User: The target is a cytidylate kinase-like family protein from a Verrucomicrobiota bacterium.

Target sequence: MFTEPVDFLKNYLRAVSHSGTRPGNPPMPAVAISRESGAGALTIATLVAKELDVKCSGDPSRSWTVLDQNLVTKILEDHSLSKRIGEFMPEDRRFPLSESFEFLLGLHPRSGMLREFAKHTIRKLAMTGNVILVGRGAAIITAQLPYVLRVRLVAPFDFRVRNFARSHGITEENAVRIVRANDAARRRYVRAYLNVDVTEPSHYDLVINTGSNGFERVARIICAAVEDLVWRERGQNLAAASD

Starting nanobody, numbered sequentially: QVQLVESGGGLVQAGDSLRLSCAASGRTYLLITMAWFRQAPGKEREFVAAIRLSGGSTYYADSVRGRFTISKDNAKNTVNLRMNSLKSEDTAIYYCAAGPANIKLLAGNPGLANYWGQGTQVTVSS

Backbone model:
């Protein structure tokens, strides 16, 4: 039985938001990436994680993790794996995801309830901090969380086809079909599960063209935006009385 | 795709040392963490050691801390496990694993590893 899932999330968010100057603990940000197929999202996410780790060198508890679409799916579908991830969160943030799943199954099993379980799990992953979530609508789902940078990666179609073909060792002719199918499936998924257009720019803090910028430059831009996001949220807490 | 190939296993006596190597090839730029796991007959796969490829942070299981050393050579895309003061309890198949999860998450959750090697046998006789 998921014991009081709404109360856990509320209590966690209150703990994070009650101090304008947290005693000795900086905010732990997260990044949520939406992307067009072939735009280089996983490569860029890996570069971001590596760069942010350099800035936090020597502290394994602040190491960054990339959770791509497949790993997020494994977490949602593997009840045992979700429980283990909860055990590696900081003690003050541990939450047994297995109880969430049992609660949903104890109610009448419907796709809407499993959808809400997935959203809550993605939000909890983002709140652990120092994670980069790729896909599964994470950028839409995390919109109300204060320390999550939401990014959409795009690129011209011909660039995405070439990059996809090279990365997967296939012909460009085959890559065209797959890139189109992936983008269509992602648009359908987000429309069906979240009732929004994944391509709408106003969902994101940044929309970046990876074809014109190169993946290392895009990673540096994202890293700088993560640092700016933490600074801005701290500044908002200090200036909350201004009209 | 990433491929991982282990080498260096063998038969040794208790108290001996042995060095395992794991070579990564393919899309190695996607790797953040590499780790060693081991599996004795009839037991579940257990964590041994991990290393973060950027910065070089390491993490060890309690059973091997002080005896085993994990190290990396990023130019060769290899990770080594130097095993000193071997005990009969160290007898197992040793697997190299890798992926984008951080050291502690991968250590506790082998299912988060995207890539696995075929394994190399280490046998420690008394």
């Amino acid at each position: 039985m998921f014991t009081e899932p709404v109360d856990f999330l509320k209590n966690y968010l209150r703990a994070v938001s009650h101090s304008g100057t947290r005693p000795g603990n900086p905010p732990m940000p997260a990044v949520a990436i939406s992307r067009e197929s072939g735009a280089g999202a996983l490569t860029i996410a890996t570069l971001v994680a590596k760069e942010l780790d350099v800035k936090c060198s020597g502290d394994p508890s602040r190491s960054w993790t990339v959770l791509d679409q497949n790993l997020v799916t494994k977490i949602l579908e593997d009840h045992s794996l979700s429980k283990r991830i909860g055990e590696f969160m900081p003690e003050d943030r541990r939450f047994p995801l297995s109880e969430s799943f049992e609660f949903l199954l104890g109610l009448h099993p419907r796709s809407g309830m499993l959808r809400e379980f997935a959203k809550h799990t993605i939000r909890k992953l983002a709140m652990t901090g120092n994670v980069i979530l790729v896909g599964r609508g994470a950028a839409i789902i995390t919109a109300q969380l204060p320390y999550v940078l939401r990014v959409r990666l795009v690129a011209p179609f011909d660039f995405r086809v070439r990059n996809f073909a090279r990365s997967h060792g296939i012909t460009e002719e085959n890559a065209v079909r797959i890139v189109r199918a992936n983008d269509a499936a992602r648009r359908r998924y987000v429309r069906a599960y979240l009732n929004v257009d994944v391509t709408e720019p106003s969902h994101y803090d940044l929309v970046i063209n990876t074809g014109s910028n190169g993946f290392e430059r895009v990673a540096r831009i994202i890293c700088a935006a993560v640092e700016d996001l933490v600074w801005r949220e701290r500044g908002q807490n200090l200036a909350a009385a201004s009209d | 795709q990433v491929q991982l190939v282990e080498s260096g296993g063998g038969l040794v006596q208790a108290g001996d040392s042995l060095r395992l190597s794991c070579a990564a090839s393919g899309r190695t730029y996607l790797l953040i963490t590499m780790a060693w796991f081991r599996q004795a007959p009839g037991k579940e796969r257990e964590f041994v050691a991990a290393i973060r490829l950027s910065g070089g942070s390491t993490y060890y299981a309690d059973s091997v801390r002080g005896r085993f050393t994990i190290s990396k050579d990023n130019a060769k895309n290899t990770v080594n496990l130097r095993m000193n003061s071997l005990k009969s309890e160290d007898t197992a198949i040793y697997y190299c694993a890798a992926g984008p999860a951080n050291i502690k998450l991968l250590a506790g959750n082998p299912g988060l590893a995207n890539y696995w090697g075929q394994g190399t046998q280490v046998t420690v006789s008394s």

Model: All structures and binding outcomes here are computed, not measured.

User: Round 1 mutates the binder's Leu31 to Glu and Gly111 to Gln. What happens?

Model: Leu31's backbone hydrogen-bonds to target Lys50, and Gly111 grazes target Lys74. The variant is a far poorer predicted binder than the starting baseline. No reliable pose emerges, and neither mutation can be singled out.

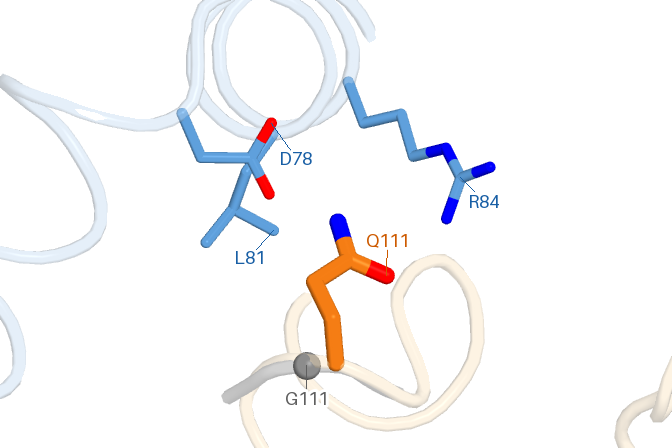
Gly111 to Gln, overlaid on the baseline pose near target Asp78, Leu81 and Arg84, with old side chains gray, new ones orange and target residues blue. Here and below, any dashes link polar atoms that lie close in one sampled model; the description keeps to bonds found in a majority of the models.

User: What about Leu30 to Ile, Asn102 to Ser and Pro110 to Leu?

Model: Leu30 rests against target Leu42, Asn102 touches target Ser63 and hydrogen-bonds to Thr65, and Pro110 has no consistent partner. This scores far below the baseline, with its placement uncertain. Serine may be too short for asparagine's bonding, though any of the three could be responsible.

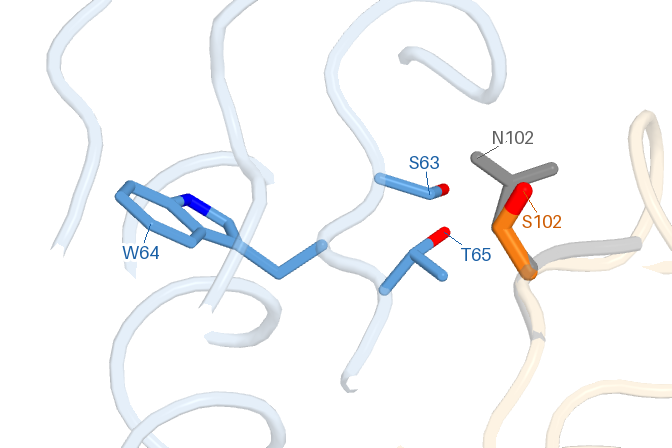
Asn102 to Ser, overlaid on the baseline pose near target Ser63, Trp64 and Thr65.

User: And Pro110 to Arg alone?

Model: Pro110, in CDR3, makes no lasting target contact. The mutant is a poorer predicted binder and lacks a dependable pose. Contacts don't explain this; proline's rigid ring may help shape the loop.

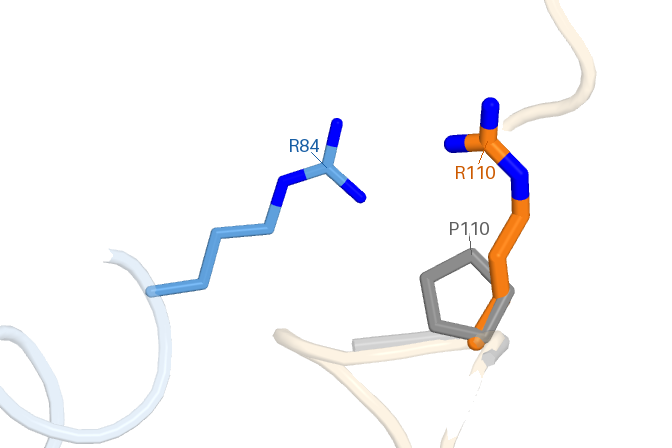
Pro110 to Arg, overlaid on the baseline pose near target Arg84.

User: Round 4 pairs Ile32 to Asp with Gly108 to Pro.

Model: Ile32 in CDR1 leans on target Thr46, while Gly108 has no regular contact. The pair scores far below the baseline, with no convincing pose. Burying a charge or stiffening CDR3 could each be costly.

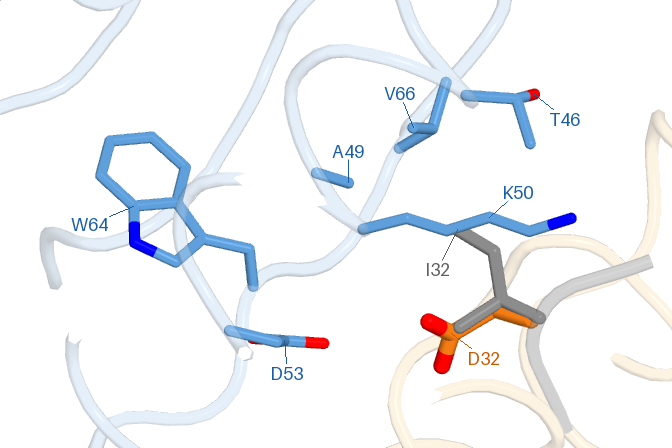
Ile32 to Asp, overlaid on the baseline pose near target Thr46, Lys50 and Asp53.

User: How do Ile32 to Val, Ser54 to Ala and Pro100 to Arg fare?

Model: Ile32 meets target Thr46, and Ser54 meets target Lys50. Pro100 touches target Val66 and Leu71, sharing a backbone hydrogen bond with Val66. The result is a better predicted binder and becomes the baseline. Arg100 keeps that bond, packs against target Leu42 and Val66, and forms a salt bridge with Asp68. Ala54 stays on target Lys50, Val32 makes only light contacts, and binder Leu112 gains target Ile75. The salt bridge plausibly helps, but its effect isn't isolated.

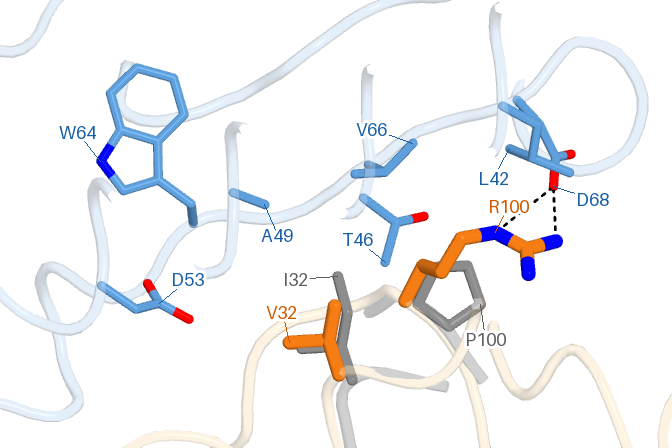
Pro100 to Arg and Ile32 to Val, with target Leu42, Thr46, Val66 and Asp68.

User: What does Arg52 to Lys do?

Model: Arg52 in CDR2 forms a salt bridge with target Asp53 and a hydrogen bond with Ser63. Lysine scores level with the baseline and isn't kept. It retains only the Ser63 bond, while binder Asn109 picks up target Arg84, so that salt bridge seems dispensable.

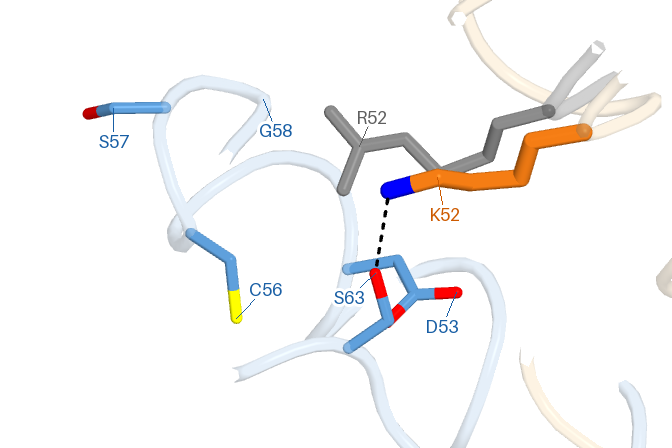
Arg52 to Lys, with target Asp53 and Ser63.

User: Round 7 has Leu31 to Tyr and Arg100 to Tyr.

Model: Leu31 bonds to target Lys50 through its backbone, and Arg100 engages target Leu42, Val66 and Asp68. A far poorer predicted binder results, without a trustworthy pose. Tyrosine cannot supply the charge that pairs with Asp68, though bulk at position 31 might also hurt.

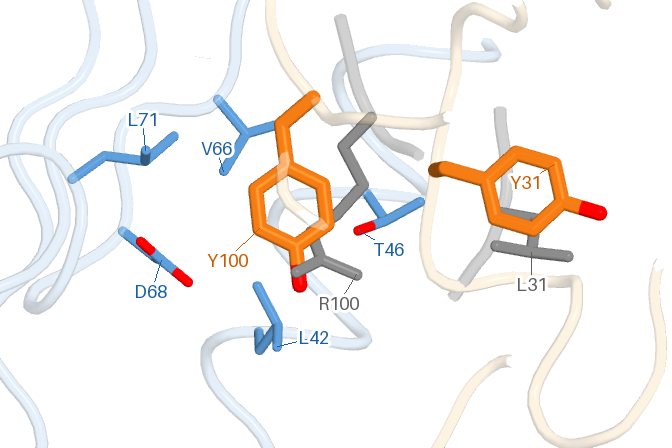
Arg100 to Tyr and Leu31 to Tyr, with target Leu42, Val66 and Asp68.

User: What of Tyr29 to Trp, Leu30 to His and Leu105 to Pro?

Model: Tyr29 lies on target Thr43, its backbone bonding to Lys50. Leu30 covers target Leu42 and Thr43, and Leu105 touches target Thr65. Together the mutations score far below the baseline, and the pose is unresolved. They may disrupt packing in both CDR1 and CDR3.

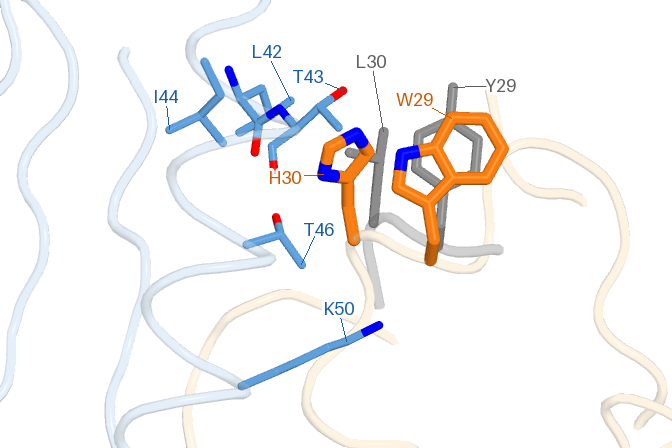
Tyr29 to Trp and Leu30 to His, overlaid on the baseline pose near target Leu42, Thr43 and Lys50.

User: And Arg52 to Asn with Gly108 to Glu?

Model: Arg52 holds target Asp53 and Ser63, while Gly108 has no steady partner. This is a far better predicted binder, and both mutations enter the baseline. Asn52 hydrogen-bonds to target Asp53, and Glu108 brushes target Ala15. The pose shifts, bringing binder Arg45, Ile103 and Leu105 against target Phe2, Pro60 and Tyr12, respectively. The shorter asparagine may permit this new seating, but either mutation could drive it.

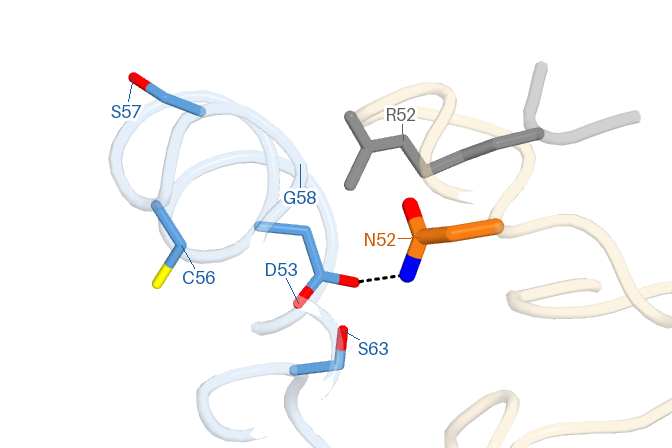
Arg52 to Asn, with target Asp53 and Ser63.

User: Round 10 tries Asn102 to Thr and Pro110 to Tyr.

Model: Asn102 hydrogen-bonds to target Thr65 and the Ser63 backbone; Pro110 still has no firm contact. The variant scores far below the baseline, with no credible pose. Threonine may not reproduce those bonds, but replacing Pro110 alone is already unfavorable.

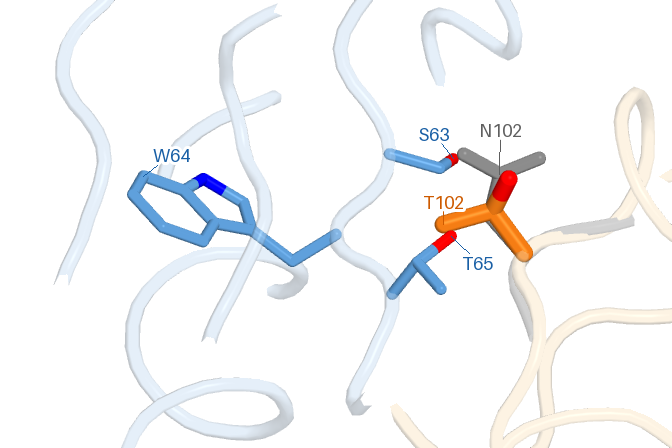
Asn102 to Thr, overlaid on the baseline pose near target Ser63, Trp64 and Thr65.

User: How about Ile103 to Pro?

Model: Ile103 sits against target Pro60. Proline makes a better predicted binder and joins the baseline. Its partner is unchanged, so contacts don't explain the gain; it may steady the loop beside Asn102.

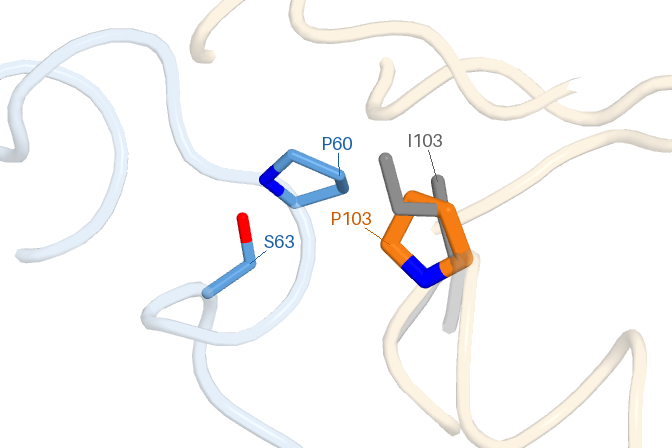
Ile103 to Pro, with target Pro60 and Ser63.

User: What follows from Thr58 to Ile and Leu112 to Phe?

Model: Thr58 skims target Pro60, and Leu112 packs against target Tyr12 and Leu71. The pair scores about even with the baseline, which stands. Ile58 remains peripheral, Phe112 meets target Phe8, Tyr12 and Ile75, and binder Asn109 bonds to target Asn11. This hydrophobic patch apparently accepts either side chain at position 112.

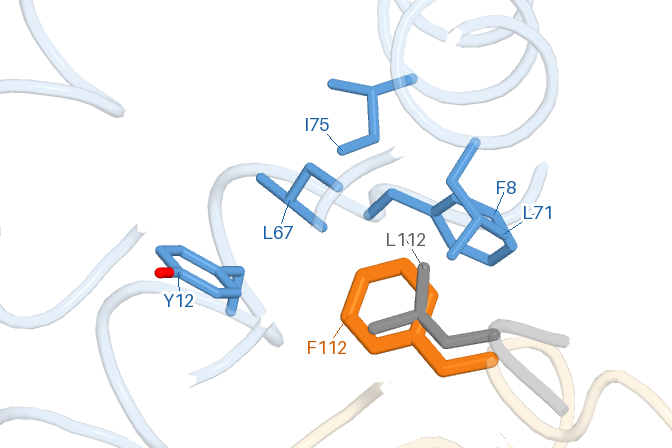
Leu112 to Phe, with target Phe8, Tyr12, Leu71 and Ile75.

User: And Gly111 to Trp?

Model: Gly111's backbone hydrogen-bonds to target Lys74. Tryptophan leaves predicted binding essentially unchanged, so glycine stays. The ring contacts target Phe8, Lys74 and Ile75, and binder Lys104 bonds to target Ala15's backbone. These gains may simply offset the lost Lys74 bond.

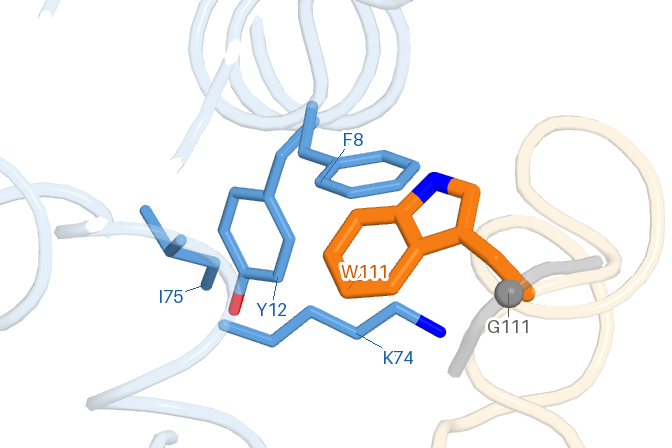
Gly111 to Trp, with target Phe8, Lys74 and Ile75.

User: Round 14 combines Leu31 to Phe, Ser57 to Asp and Asn109 to Asp.

Model: Leu31 has its backbone bond to target Lys50. Binder Ser57 touches target Gly58 and Pro60, and Asn109 touches target Phe8 and Asn11. The combination is a far poorer predicted binder with no reliable pose. Charges beside nonpolar surfaces may be costly, as may replacing Leu31.

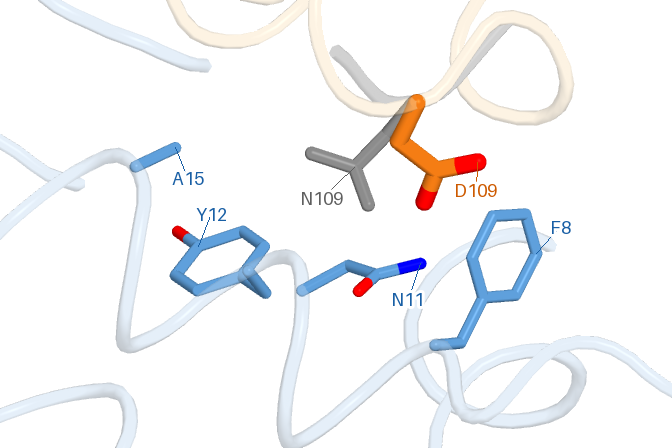
Asn109 to Asp, overlaid on the baseline pose near target Phe8 and Asn11.

User: What about Leu30 to Tyr with Leu105 to Phe?

Model: Leu30 packs against target Leu42 and Thr43, and Leu105 against target Tyr12 and Thr65. This scores below the baseline. Both rings keep those partners, and new hydrogen bonds link Tyr30 to target Thr43 and binder Arg27 to target Ser167. However, binder Glu108 loses target Ala15, and Leu112 loses target Tyr12, suggesting that the extra bulk unsettles neighboring packing.

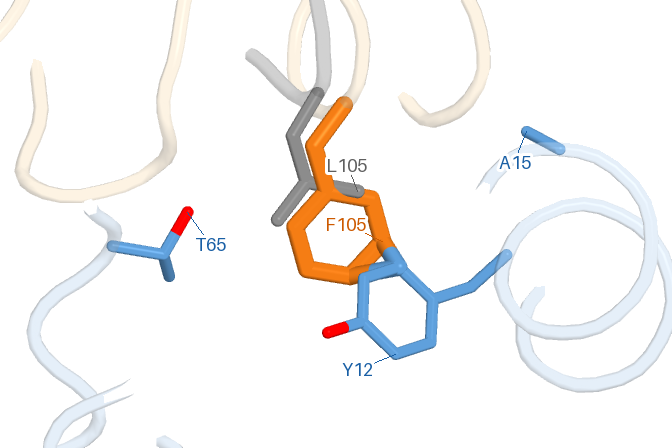
Leu105 to Phe, with target Tyr12, Ala15 and Thr65.

User: And Leu30 to Ser with Leu105 to Tyr?

Model: The same leucines cover target Leu42 and Thr43, and Tyr12 and Thr65. This version is a far poorer predicted binder than the baseline. Ser30 only grazes target Thr46 and Lys50, Tyr105 keeps just target Thr65, and Glu108 again loses target Ala15. Leucine's size and nonpolar shape probably suit these sites, although neither is tested alone.

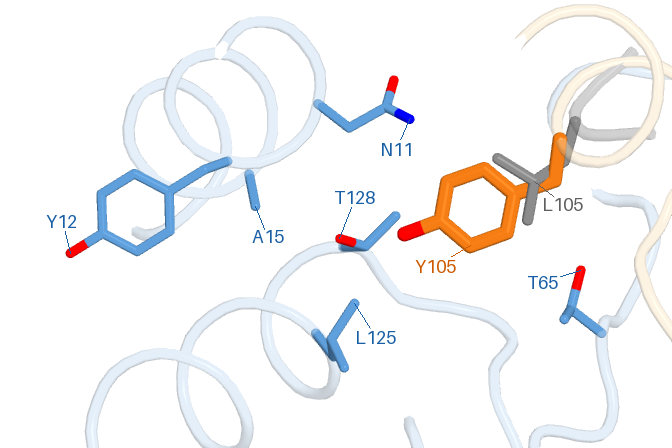
Leu105 to Tyr, with target Tyr12, Ala15 and Thr65.

User: Which design comes out best, and what does this target want?

Model: The round 11 design is best, a far better predicted binder than the start, with a confidently modelled interface. It carries Ile32 to Val, Arg52 to Asn, Ser54 to Ala, Pro100 to Arg, Ile103 to Pro and Gly108 to Glu.

Final sequence: QVQLVESGGGLVQAGDSLRLSCAASGRTYLLVTMAWFRQAPGKEREFVAAINLAGGSTYYADSVRGRFTISKDNAKNTVNLRMNSLKSEDTAIYYCAAGRANPKLLAENPGLANYWGQGTQVTVSS

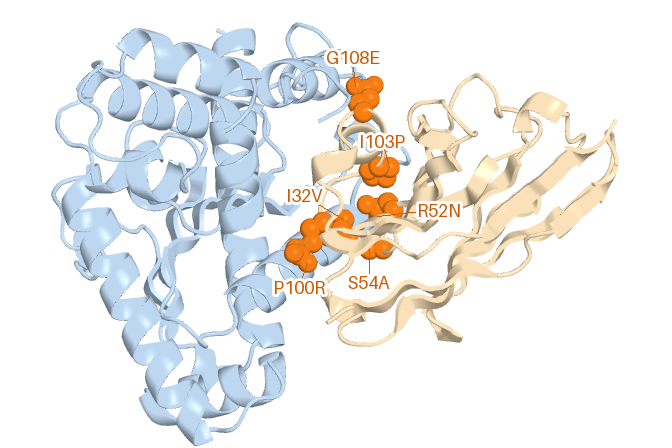
The final complex, with the target pale blue, the binder pale orange and side chains that differ from the start as orange spheres.

The predictions favor a CDR3 that grips the target's strand around Thr65 and Val66: long, positive Arg100 reaching target Asp68, and the amide of Asn102 bonding to target Ser63 and Thr65. They favor prolines at binder positions 103 and 110, the clearest single-mutation lessons, and hydrophobic side chains at 105 and 112 against target Tyr12. In CDR1, Leu30 covers target Leu42 while the backbones of Tyr29 and Leu31 hold target Lys50. In CDR2, neutral Asn52 suits target Asp53, though its gain is shared with Glu108.

Extra aromatic bulk at binder positions 111 and 112 brings no evident benefit. The predictions disfavor replacing Pro110 and, on evidence from combined mutations only, replacing Leu30, Leu31, Asn102 or Leu105, or placing aspartate at 32, 57 or 109.